User: My target is YhcF, a GntR-family DNA-binding transcriptional regulator from Bacillota. How does the starting nanobody sit on it?

Target: MIFNDNLPIYIQIMNLIKKRIVIGELKEGDKLPSVRELSTELKVNPNTIQRSYQELEREELVFTQRGMGTFVVENKEIIKDLKKNMASNIVKSFITDMKSLGFNPLEIIELINDSVKEVK

Starting nanobody: QVQLQESGGGLVQPGGSLRLSCAASGRTAGIESMSWFRQAPGKEREFVAVALWSGNRTFYADSVQGRFTVSRDDAKNTVYLQMNSLKPEDTAVYYCAILIQIGLFNYESYWGQGTQVTVSA

Structure prediction before any mutation:
């Protein structure tokens, strides 16, 4: 994994875990990789992984059971809100680009409606 | 496609305060974060503070925790850095950076030109 220069590495690791949850790679109740396992996978200091897991727990996205590991919370509303937040930026980027092509808000909505019907 | 305009730098005495601002213009939809970094002469650029757009979370480097506060004005796509209790070791060029999400896994980053902060008697 290549890290961006404009965010601390521990924040980027938090975002990686959030994405794995949103796309279903890590499901509700799943155990996260151990600090050592993820440190090896990402080639990042174990303390940085530990910081990331602590911050995810503060955000109530994961919880730690002593001696057992760190797990994804079993809370559908929290996971639903996480998905919505990630989608929001993508939607804003899409709408901005459509406006640059000359579409007005009603035309954008119609385009989305037509395109959604084509998805199987 | 994004331009960042920093302002608010200058010369200040130890213990003083400054407020930096960074305004983003151009294609700014989808902001993930706006950050402050600094680079002192002969040193590598280091993280100072970040405002995340999702969840309104802020994070700080240990060296500035409790002294600096980052805030944002969403209507203006602007982030501010309130710097209090300034020390000579805070002397640096302060850079603004923005991270914009353009796809599920795709981001673009942009940097400002920097503003000089000098803390000396």

Reply: CDR1 and CDR3 meet the target helix carrying N89, S93 and D97, and CDR3 also reaches target K19. CDR2 covers target I11, E55 and E59, while the framework rests against the target loop at N6 and P8.

All structures and binding effects here are computed predictions, not measurements. Numbering is sequential along each chain, and residues belong to the nanobody unless marked as the target's.

User: What does L99→V do?

Reply: It is predicted to destabilize the complex, so the start remains the running best. In CDR3, L99 grazes target N4, L7 and N6, whereas valine reaches only the last. S109 gains a hydrogen bond to target N6, but V50 loses target L7. The shorter side chain probably covers this loop less well.

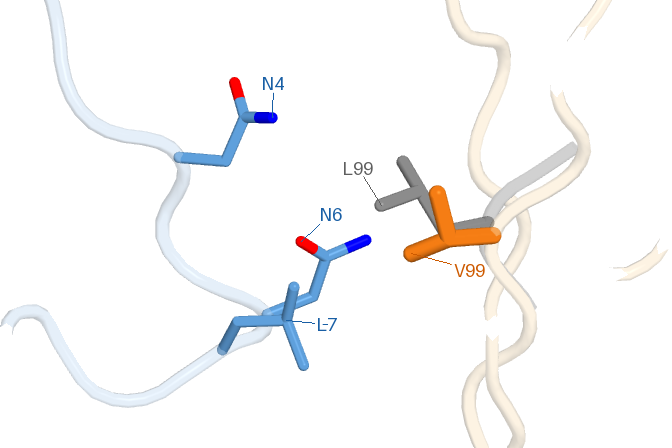
L99→V beside target N4, N6 and L7, with the old side chain gray, the new one orange and target residues blue. Only one of the repeated predictions is pictured each time, with dashes for its possible hydrogen bonds; the text counts only contacts that most of the models share.

User: And Q101→L + F105→M?

Reply: This CDR3 pair is predicted to diminish binding. Leucine still touches target N89 but loses Q101's hydrogen bonds to target N89 and S93. Methionine keeps F105's contact with target K19 and adds target N15, while Y107 loses its hydrogen bond to that lysine. The lost polar contacts may be responsible, though neither replacement is isolated.

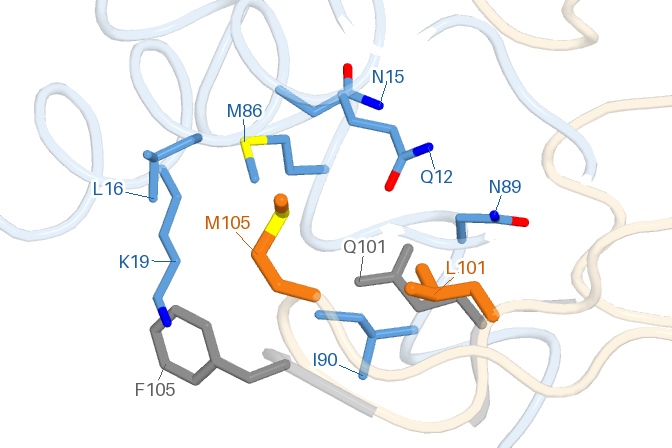
Q101→L + F105→M with target N15, K19 and N89.

User: What about A29→G?

Reply: It is predicted to stabilize the complex and becomes the running best. In CDR1, alanine rests against target K92 and T96, which glycine only skims. However, R27 now meets target T96, E32 hydrogen-bonds to target N15, and the backbone bond to target N89 passes from I31 to G30. Removing the methyl group may let the loop settle more favorably.

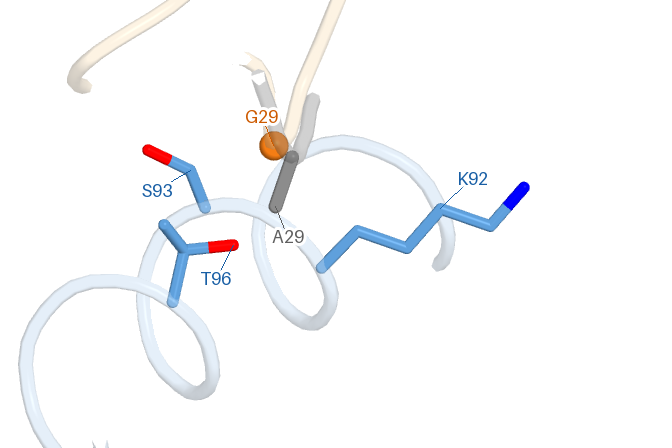
A29→G near target K92, S93 and T96.

User: How does L52→M fare?

Reply: It is predicted to boost binding and joins G29 in the running best. Both side chains lie against target I11 from CDR2, and V50 loses its contact with target L7. Flexible methionine may fit the hydrophobic surface better, but the contacts do not explain the gain.

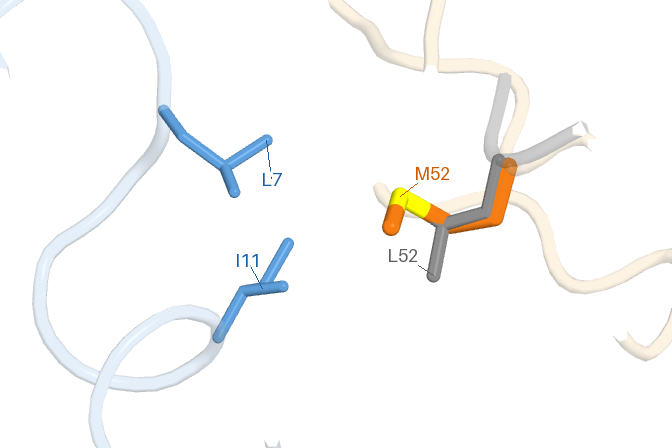
L52→M beside target L7 and I11.

User: What happens with G30→H?

Reply: It is predicted to destabilize the complex severely. Histidine presses against target N89, which glycine only brushes, and R27 loses its hydrogen bonds to target S93 and its contact with target T96. The ring probably pushes CDR1 out of position.

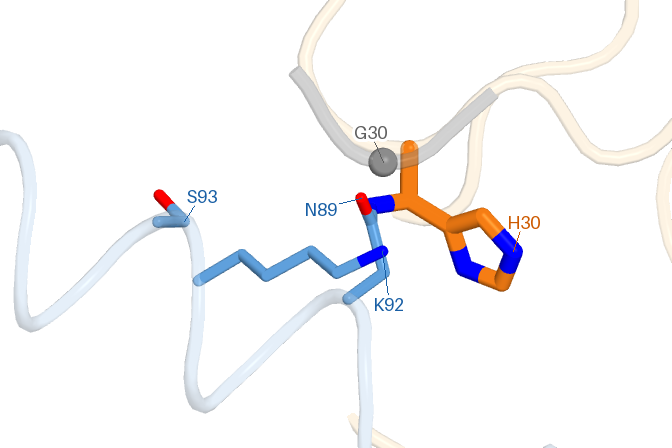
G30→H with target N89, K92 and S93.

User: And G29→W + Y107→W?

Reply: This design is predicted to diminish binding sharply. W29 lies on target S93 and T96, while R27 loses contacts there and its salt bridge to target D97. In CDR3, W107 touches target K19 without tyrosine's hydrogen bond. Crowding in CDR1, the missing bond or both could be responsible.

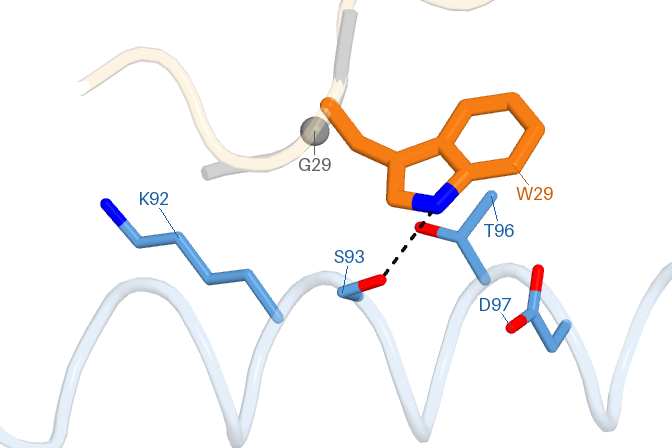
G29→W near target K92, S93, T96 and D97.

User: What about R27→T + F105→Q?

Reply: Together they are predicted to destabilize the complex. Threonine keeps contact with target T96 but loses arginine's bonds to target S93 and D97. Q105 adds a hydrogen bond to target K19, yet L104 and Y107 lose theirs. A new backbone bond from G29 to target S93 apparently does not compensate.

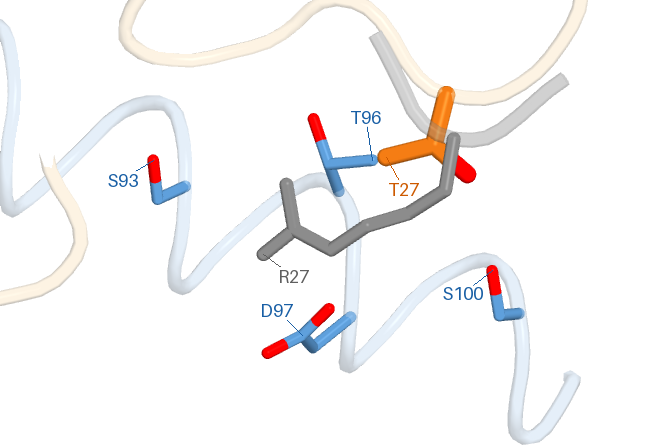
R27→T beside target S93, T96 and D97.

User: What does I102→Y do?

Reply: Predicted binding is essentially unchanged, and the running best keeps I102. Either side chain only grazes target S93, so this CDR3 position seems to contribute little.

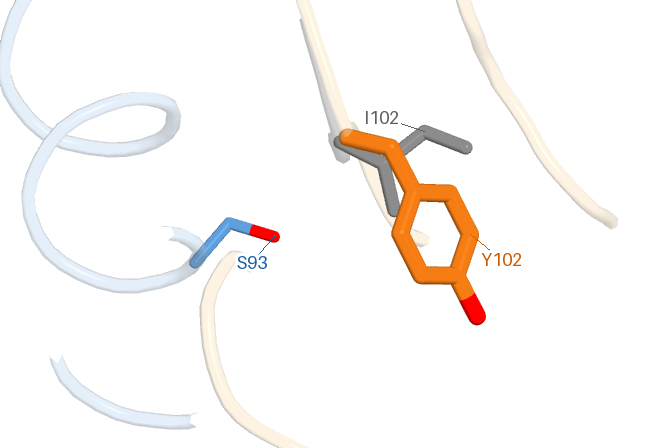
I102→Y near target S93.

User: And G30→S + S109→Y?

Reply: The pair is predicted to destabilize the complex greatly. Beforehand, G30 skims target N89, K92 and S93, and S109 in CDR3 brushes target N6. The new design cannot be placed reliably on the target, so contacts cannot explain the result or single out either replacement.

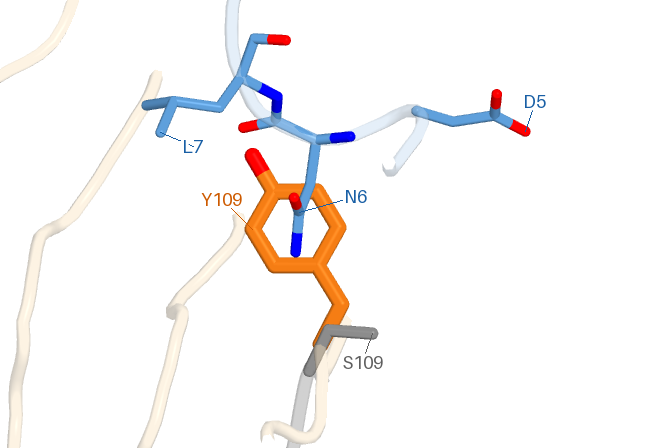
S109→Y near target D5, N6 and L7, with the variant overlaid on the earlier design's pose.

User: How does G29→Q fare?

Reply: It is predicted to diminish binding. Glutamine makes fuller contact than glycine with target K92 and T96, but R27 loses its hold on that threonine. This resembles the alanine arrangement, suggesting that a side chain here costs more than it adds.

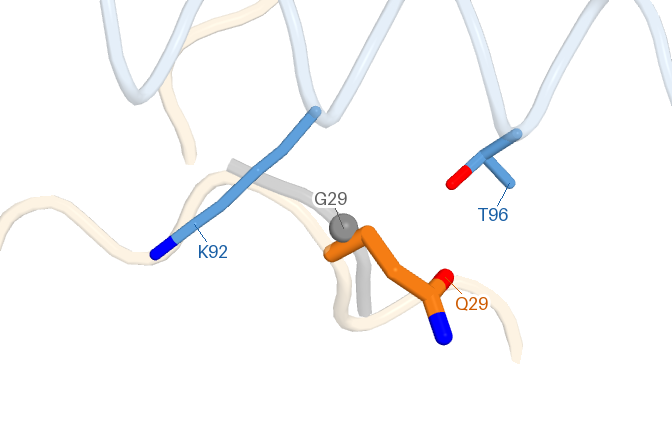
G29→Q beside target K92 and T96.

User: What about S35→R + S54→G?

Reply: This design is predicted to diminish binding substantially. In CDR1, S35 lightly touches target N6, whereas arginine meets target I11 and forms a salt bridge with target E59 in a shifted pose. F37, F47 and M52 lose target N6, P8 and I11, respectively. Position 54 in CDR2 grazes target N85 either way. Arginine's bulk may force the shift, though its effect is not isolated.

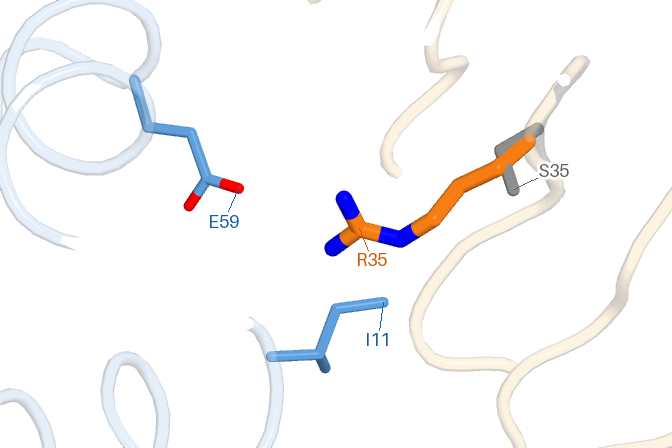
S35→R with target I11 and E59, the old binder overlaid on the new pose.

User: And R57→W?

Reply: The replacement is predicted to destabilize the complex. From CDR2, arginine forms salt bridges with target E55 and E59. Tryptophan touches and hydrogen-bonds to the latter but is uncharged, which probably suits this acidic patch less well, even though it removes a positive charge near target R58.

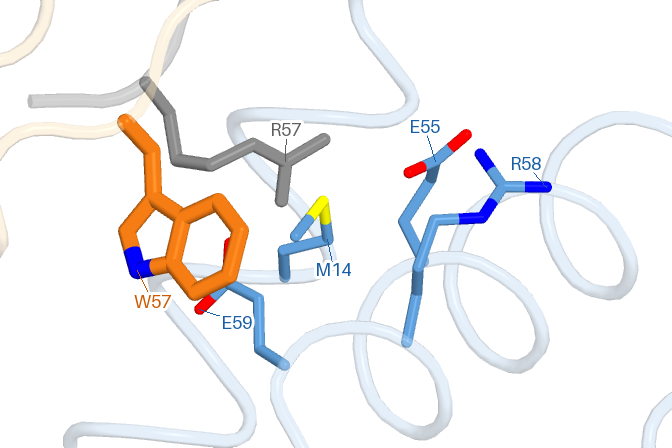
R57→W among target M14, E55, R58 and E59.

User: What does G29→D do?

Reply: It is predicted to diminish binding. Aspartate turns glycine's light contacts into packing against target K92 and a hydrogen bond to target T96, while L104 loses target M86. Alanine, glutamine and aspartate all trail glycine, suggesting that small size or backbone freedom matters more here than direct contact.

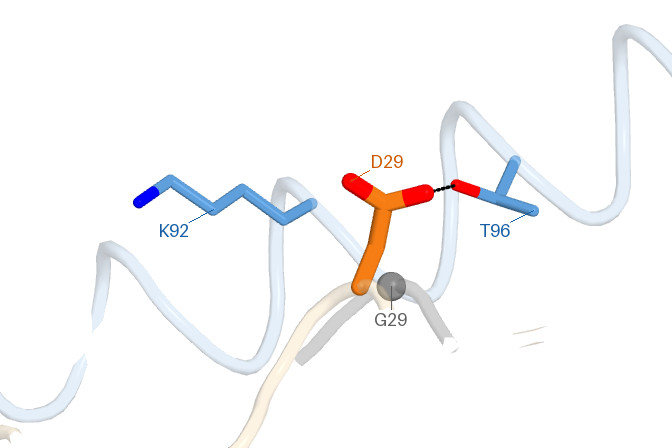
G29→D beside target K92 and T96.

User: How about G103→S + L104→I?

Reply: Predicted binding stays about level, so neither is carried forward. In CDR3, position 103 only brushes target I90 either way. Isoleucine keeps leucine's backbone bond to target K19 and contact with target I90 but loses target M86, while V50 regains target L7. These small changes may cancel.

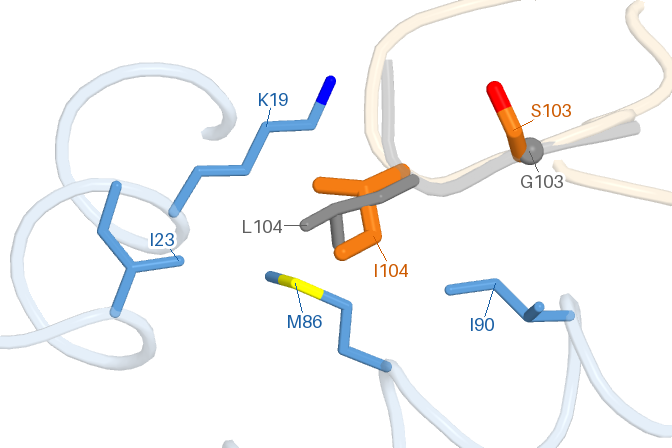
G103→S + L104→I with target K19, I23, M86 and I90.

User: And S54→T + F105→W?

Reply: The pair is predicted to boost binding and becomes part of the running best. Serine only grazes target N85, whereas threonine rests against target N89. Tryptophan keeps phenylalanine's contact with target K19 and extends to target L16. Both plausibly bury more surface, but neither can take sole credit.

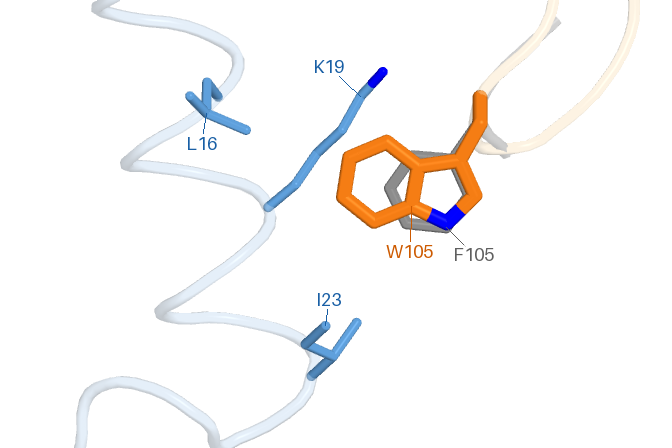
F105→W beside target L16, K19 and I23.

User: What happens with S33→T?

Reply: It is predicted to destabilize the complex, so S33 stays in CDR1. Threonine sits more fully against target L7 than serine does, and E32 gains a hydrogen bond to target N89. These added contacts leave the outcome unexplained.

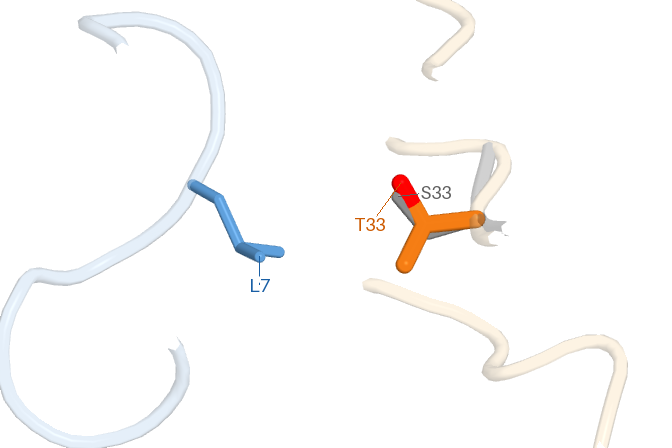
S33→T near target L7.

User: Which design is best overall?

Reply: The one carrying A29→G + L52→M + S54→T + F105→W. It is predicted to boost binding greatly over the start, and its interface is modelled with confidence.

Final nanobody: QVQLQESGGGLVQPGGSLRLSCAASGRTGGIESMSWFRQAPGKEREFVAVAMWTGNRTFYADSVQGRFTVSRDDAKNTVYLQMNSLKPEDTAVYYCAILIQIGLWNYESYWGQGTQVTVSA

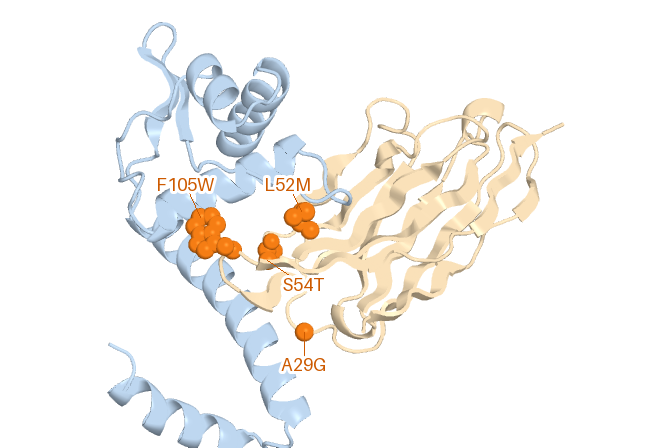
The final complex, with the target pale blue, the nanobody pale orange and the side chains that differ from the start as orange spheres.

User: What does this target want from a binder?

Reply: The predictions favor arginines facing its acidic residues: R27 at target D97, and R57 at target E55 and E59. They favor hydrophobic cover from M52 and F59 over target I11, L104 over target I90, and framework aromatics along the target loop at N6 and P8. Hydrogen-bonding Q101 and Y107 suit target N89 and K19. A large aromatic at 105 and threonine at 54 are favored as a pair.

They also favor glycine at 29 and 30, leucine over valine at 99, and serine over threonine at 33. They argue against removing those arginines or adding bulk at the CDR1 positions tried, even when the larger side chain makes new contacts.